Q: What is the target?

A: A thioredoxin-like fold domain-containing protein from a Chlamydiota bacterium, possibly just one domain of it. The site combines a glutamate-rich helical face with neighboring loops.

Q: The target sequence is: MNKIEIFSAGCPLCEETIEHIKEKVCESCEVTVQDLYDPLIAKRARKYGVKRAPAVVVNGTLSPCCKSCQDINIAA

The starting antibody Fv is: VH: EVKLEESGGGLVQPGGSLKLSCAASGFSVSKSWMSWVRQTPDKRLELVAATAARSGRTYYPDSVKGRFTISRDRAKNTLYLQMSSLKSEDTAMYYCTRLDVYRGGYYAYWGQGTLVTVSA VL: DIVMTQSQKFMSTSVGDRVTVTCKASQNVFDLLAWYQQKPGQSPKGLIYSATNRVSGVPDRFIGSGSGTDFTLTISNVQSGDLAEYFCQQSVSVLITFGAGTKLELK

In silico complex, binder last:
Amino acid sequence: MNKIEIFSAGCPLCEETIEHIKEKVCESCEVTVQDLYDPLIAKRARKYGVKRAPAVVVNGTLSPCCKSCQDINIAA
Amino acid sequence: EVKLEESGGGLVQPGGSLKLSCAASGFSVSKSWMSWVRQTPDKRLELVAATAARSGRTYYPDSVKGRFTISRDRAKNTLYLQMSSLKSEDTAMYYCTRLDVYRGGYYAYWGQGTLVTVSA
Amino acid sequence: DIVMTQSQKFMSTSVGDRVTVTCKASQNVFDLLAWYQQKPGQSPKGLIYSATNRVSGVPDRFIGSGSGTDFTLTISNVQSGDLAEYFCQQSVSVLITFGAGTKLELK
Repeated sequence: MNKIEIFSAGCPLCEETIEHIKEKVCESCEVTVQDLYDPLIAKRARKYGVKRAPAVVVNGTLSPCCKSCQDINIAA
Repeated sequence: EVKLEESGGGLVQPGGSLKLSCAASGFSVSKSWMSWVRQTPDKRLELVAATAARSGRTYYPDSVKGRFTISRDRAKNTLYLQMSSLKSEDTAMYYCTRLDVYRGGYYAYWGQGTLVTVSA
Repeated sequence: DIVMTQSQKFMSTSVGDRVTVTCKASQNVFDLLAWYQQKPGQSPKGLIYSATNRVSGVPDRFIGSGSGTDFTLTISNVQSGDLAEYFCQQSVSVLITFGAGTKLELK
């Protein structure tokens, strides 16, 4: 069972990425959408090294998996 | 070559209805993030409807929610905007647009627009 | 809603000058900011995406900068063809919003 966290700003690319991931995962996988506007979520994202949205973390490890998704630069 | 051609605009009385069409070529409407953006007489640009590429979810600002419906016809490769309960504030040039989701979410393609005038 | 403010409604300039158009977001939009040019009788045309990236075919004298809430479009060596209206746009939300526009005029 994989625990998948999708860090999202709520942008169009984030929405497309969420849907793409949900189409690809197994039914036993746990998918959580994490709102980057929540300060606690933003802190959690920084601990994983998340620098852009959307970002995918699989079992606590920042995933390089989403080459078909071009990330939005969140340089702030 | 990507093309977007809007039609169906015209003069309509307040409370009336109108359906806009956007014929597309060079890409698939059903696989694209499509939107209607209007430009009012004071030149302000406002998104009035969008539909997501993968999910087909629709999004509307509060100013038109419940009155406007975006839809698409896959066979005709056409985007629609059904407008009802029209108000004078809805007077605008209506553009069919395609968002470049992978390039920061900018509107990469615009039609020439179709004019809607809501007047008593 | 995310409000995009372009405080300058009009700007006067001369050919060859440098002008800076500003845009301020009511909340953090990261770098998800686009700029558009619109000439009379035409549809808007994309200039800049993701705050700093020029759309293909846009001259390099158009320079986008900024992040977070404060953004600028700088046009160096202004040409007569640059006399148009300029709009900023955020895309951090699916409910995309635009600034009210800044009209660049000769003189």

How should I read the results?

A: All structures, and all verdicts on binding, come from calculation rather than experiment. Numbering runs sequentially along each chain, not by an antibody scheme. Each mutant is compared with the parent, the best design so far.

Q: What happens with VH R54Q, L99A and Y102K plus VL L32Y?

A: A large predicted loss. In the parent, VH Arg54 in CDR-H2 forms a salt bridge with target Glu23 and hydrogen bonds with Glu16 and His20. VH Leu99 and Tyr102 cover target Pro12 and Leu13, while VL Leu32 grazes Cys11. The mutant has no reliable pose. Giving up both a charge pair and nonpolar cover could explain that, but no single mutation can be blamed.

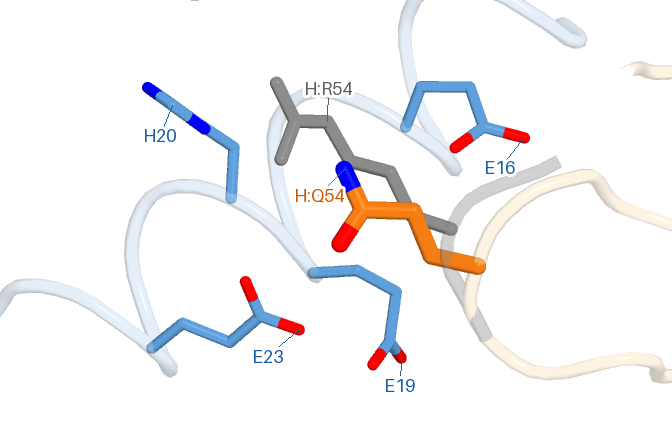
VH R54Q beside target Glu16, Glu19, His20 and Glu23, with the old side chain gray, the new one orange and target residues blue. The close-ups each come from a single predicted structure, whose polar contacts are dashed; only those that persist from model to model count as bonds in the text.

Q: And VL D31F, in CDR-L1?

A: It scores level with the parent. Asp31 has no lasting contact, and the phenylalanine rests against target Asp71. An acidic side chain probably offers the ring little, and the parent stays.

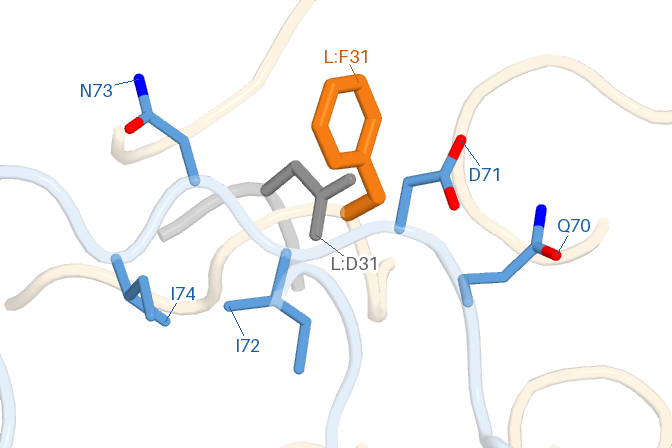
VL D31F with target Gln70 through Ile74.

Q: What about VH L99D, in CDR-H3?

A: The calculation strongly disfavors it. Leu99 lies against target Pro12, and with aspartate the complex cannot be placed with confidence. Burying a charge against a nonpolar ring is likely costly.

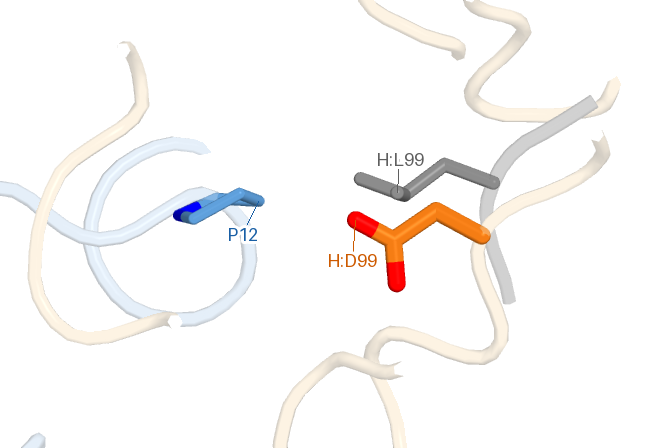
VH L99D with target Pro12.

Q: How does VL F30L fare?

A: No real change is predicted. Phe30 packs against target Tyr37, whereas leucine only brushes Ala9 and Ala53. The aromatic contact seems dispensable here, but Phe30 is kept.

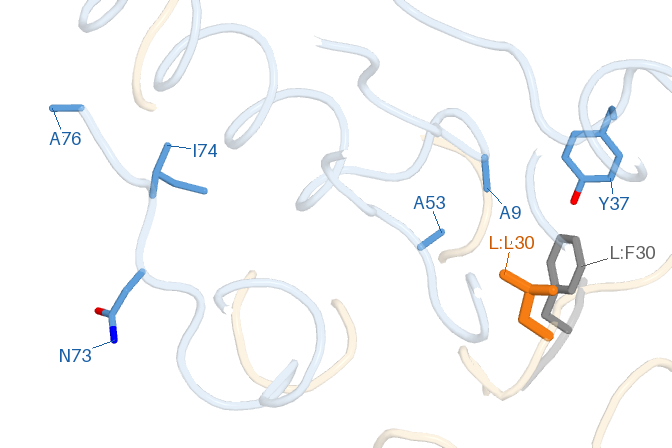
VL F30L with target residues including Ala9, Tyr37 and Ala53.

Q: What does VL S91D do in CDR-L3?

A: It scores far below the parent. Ser91 sits at the edge of target Cys11 and Pro12, and the mutant has no dependable pose. That spot may tolerate a small neutral group much better than a carboxylate, which needs water or a partner.

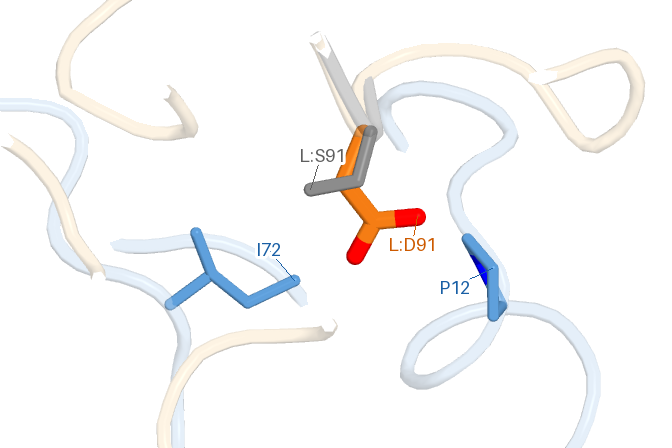
VL S91D, overlaid on the parent's pose, with target Pro12 and Ile72.

Q: And VH R57P, in CDR-H2?

A: It is expected to hurt. Arg57 only skims target Glu15. Proline touches Glu19 instead, but VH Arg54 loses its backbone hydrogen bond to Glu16 and its packing on Glu16 and Glu19. Proline's constrained backbone may reshape the loop.

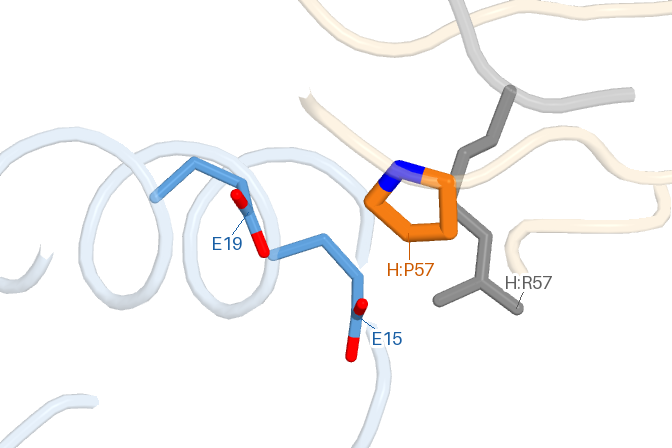
VH R57P with target Glu15 and Glu19.

Q: What about VH A52F and Y102L with VL N28G and L32W?

A: That is heavily disfavored by the calculation. In the parent, VH Ala52 and VL Leu32 lightly touch target Glu16 and Cys11, VH Tyr102 covers Leu13, and VL Asn28 makes a backbone hydrogen bond with Tyr37. No convincing pose remains. The two new rings may crowd the interface, though their effects cannot be separated from the others.

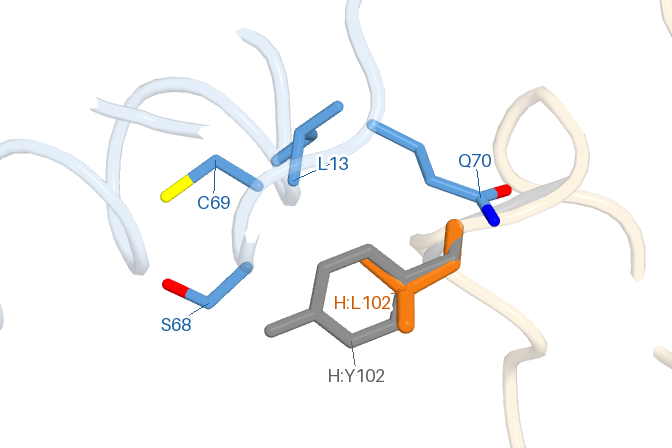
VH Y102L, overlaid on the parent's pose, with target Leu13, Ser68, Cys69 and Gln70.

Q: How about VL V94S, in CDR-L3?

A: A predicted loss. Val94 pairs backbone to backbone with target Gly10 and packs against Pro12. Serine keeps the pairing and adds a hydrogen bond to the Gly10 backbone, but leaves Pro12. The extra bond apparently cannot make up for the missing branched side chain.

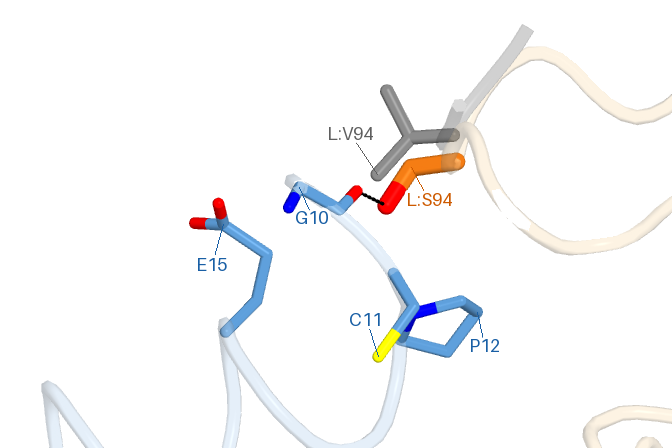
VL V94S with target Gly10, Cys11, Pro12 and Glu15.

Q: And VH W33Y, in CDR-H1?

A: It is expected to hurt badly. Trp33 spans target Pro12, Glu15 and Glu16, while the tyrosine mutant has no trustworthy pose. Being aromatic is not enough, it seems; the broader indole probably matters.

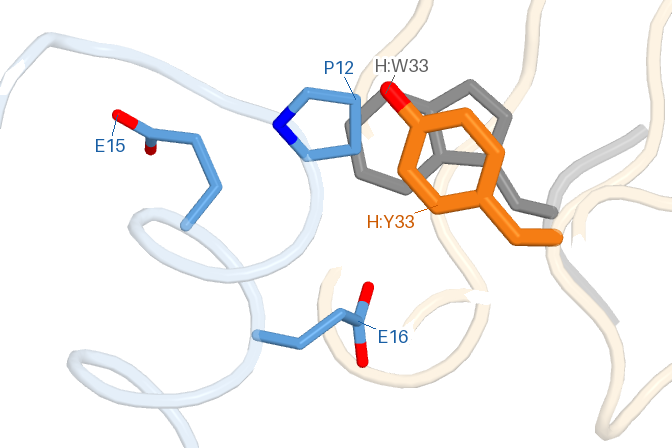
VH W33Y with target Pro12, Glu15 and Glu16.

Q: What comes of VL V92A?

A: The calculation favors it, and it becomes the parent. Val92 makes a backbone hydrogen bond with target Cys11. In this model alanine only brushes Ala9, Gly10, Cys11 and Tyr37, but VL Phe30 gains packing on Ala9. The smaller side chain may let CDR-L1 settle closer.

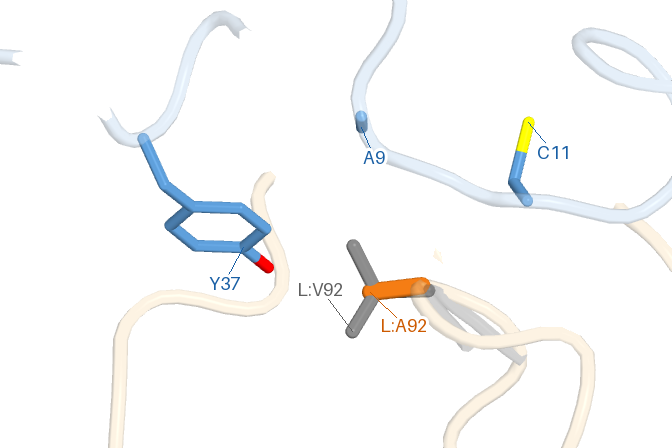
VL V92A with target Ala9, Cys11 and Tyr37.

Q: On that parent, what about VH A53V and V101L with VL Q27I and V94T?

A: A predicted gain, so all four carry forward. VH Val53 keeps the backbone hydrogen bond to target Glu16 and adds packing there. VH Leu101 reaches Glu16 as well as the Pro12 and Leu13 that valine covers. VL Ile27 lies against Tyr37, which glutamine merely grazes.

VL Thr94 is branched like valine, but here keeps only light contact around target Gly10 and Pro12. Elsewhere, VL Phe30 and Leu32 pick up target Ile72 and Gln70, while VH Arg54 stops packing on Glu16. Fuller nonpolar packing is a plausible cause, but the credit belongs to the set.

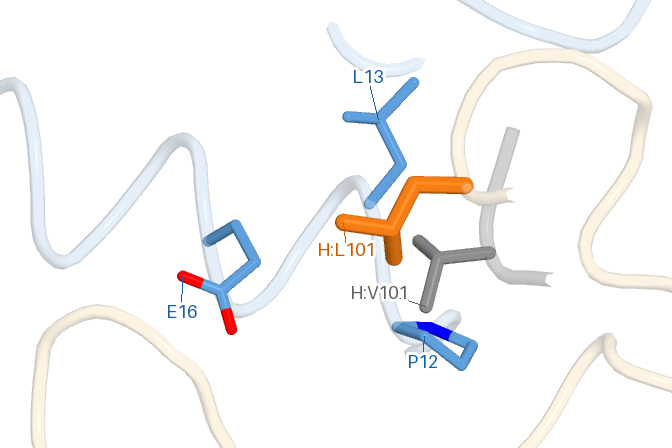
VH V101L with target Pro12, Leu13 and Glu16.

Q: What about VH V53I, L101F and G104F with VL L32F?

A: This mutant scores far below the parent. VH Val53 and Leu101 already meet the target helix, VH Gly104 skims Cys69, and VL Leu32 contacts Cys11 and Gln70. With all four enlarged, the pose is uncertain. Overfilling is a reasonable guess, with no one culprit identified.

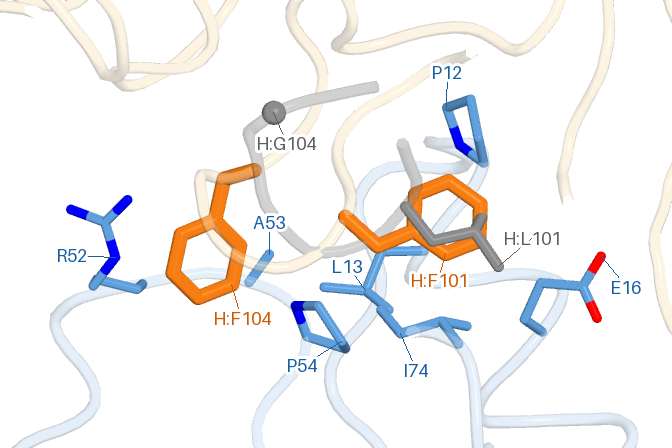
VH L101F and G104F with target residues including Pro12, Leu13, Glu16 and Arg52.

Q: And VL S50Y, in CDR-L2?

A: It is expected to help, and becomes the parent. Serine hardly reaches target Cys69, whereas tyrosine packs against Arg52, and VL Asp31 now forms a salt bridge with that arginine. VL Phe30 and Leu32 release target Ile72 and Gln70. Aromatic rings suit arginine's flat, charged end, so the tyrosine may hold it in place for the aspartate.

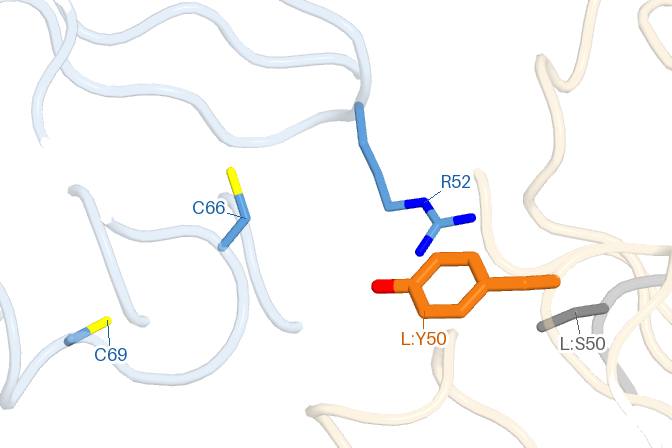
VL S50Y with target Arg52, Cys66 and Cys69.

Q: What does VL S93N do?

A: The prediction is essentially unchanged. Both side chains only brush target Gly10, Cys11 and Pro12, so the amide finds no new partner. Ser93 stays.

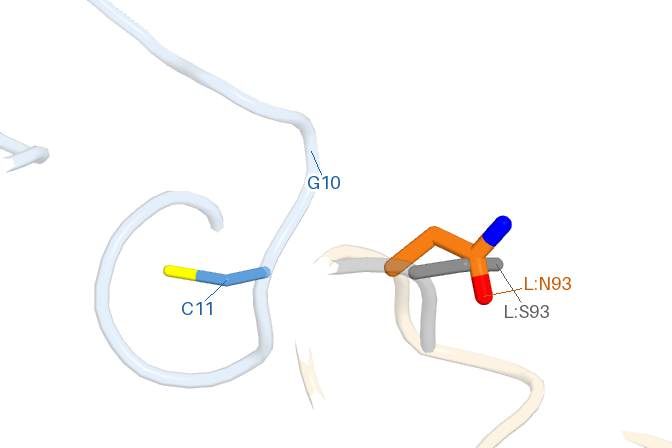
VL S93N with target Gly10 and Cys11.

Q: How about VH L101A with VL Y50F, S91E and S93H?

A: A large predicted loss. VH Ala101 gives up target Pro12 and Glu16 and scarcely reaches Leu13. VH Tyr102 also loses Leu13 and VL Leu32 loses Cys11, although VH Trp33 gains Glu15. VL Phe50 still meets Arg52, and VL positions 91 and 93 remain in light contact. Thinner packing and another acid at VL 91 are both suspects, but neither is isolated.

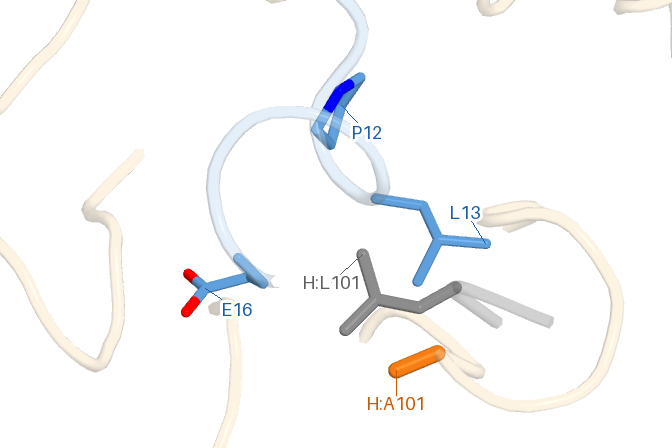
VH L101A with target Pro12, Leu13 and Glu16.

Q: And VH R57L?

A: It scores about the same, so Arg57 stays. In this parent the arginine forms a salt bridge with target Glu15, while leucine makes no lasting contact. That bridge seems to add little, which suggests the trouble with R57P comes from proline itself.

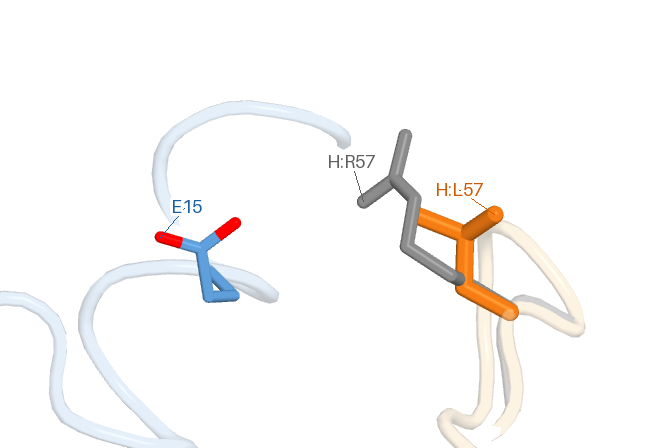
VH R57L with target Glu15.

Q: Which design is best overall?

A: The one carrying VH A53V and V101L with VL Q27I, S50Y, V92A and V94T. Its predicted binding is far above the starting design's, and its modelled interface is confident. In that model, VL Ala92 and Thr94 do show backbone hydrogen bonds to target Cys11 and Gly10.

Its sequence is: VH: EVKLEESGGGLVQPGGSLKLSCAASGFSVSKSWMSWVRQTPDKRLELVAATAVRSGRTYYPDSVKGRFTISRDRAKNTLYLQMSSLKSEDTAMYYCTRLDLYRGGYYAYWGQGTLVTVSA VL: DIVMTQSQKFMSTSVGDRVTVTCKASINVFDLLAWYQQKPGQSPKGLIYYATNRVSGVPDRFIGSGSGTDFTLTISNVQSGDLAEYFCQQSASTLITFGAGTKLELK

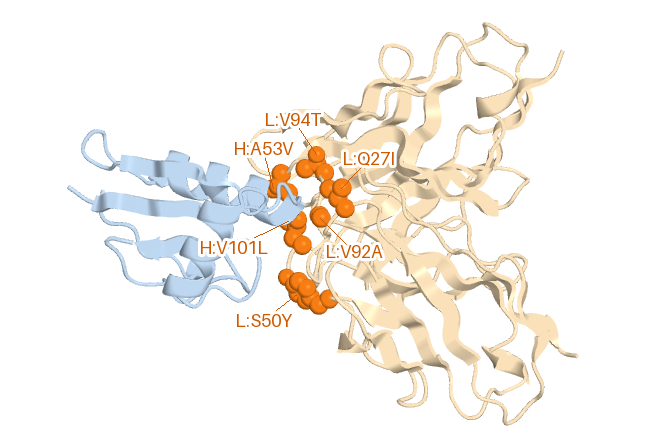
The final complex, with the target pale blue, the binder pale orange and side chains that differ from the start as orange spheres.

Q: So what does this target want from a binder?

A: The predictions favor nonpolar cover over target Pro12 and Leu13: tryptophan at VH 33 and leucine at VH 99, joined in the best design by VH Leu101 and Tyr102. Along the helix, that design sets VH Val53 against target Glu16 and VH Arg54 against His20 and Glu23, though neither position is tested alone.

At the target's loops, the predictions favor a small residue at VL 92 and a branched one over serine at VL 94, where CDR-L3 pairs with the target backbone. They also favor tyrosine at VL 50 against target Arg52, with VL Asp31 supplying the opposite charge. VL Ile27, Asn28 and Phe30 surround target Tyr37, while VL 30, VL 93 and VH 57 each tolerate some change.

They disfavor aspartate at VH 99 or VL 91, proline at VH 57 and tyrosine at VH 33. Every mutant with an aromatic ring at VL 32 also scores far lower, though always alongside other mutations.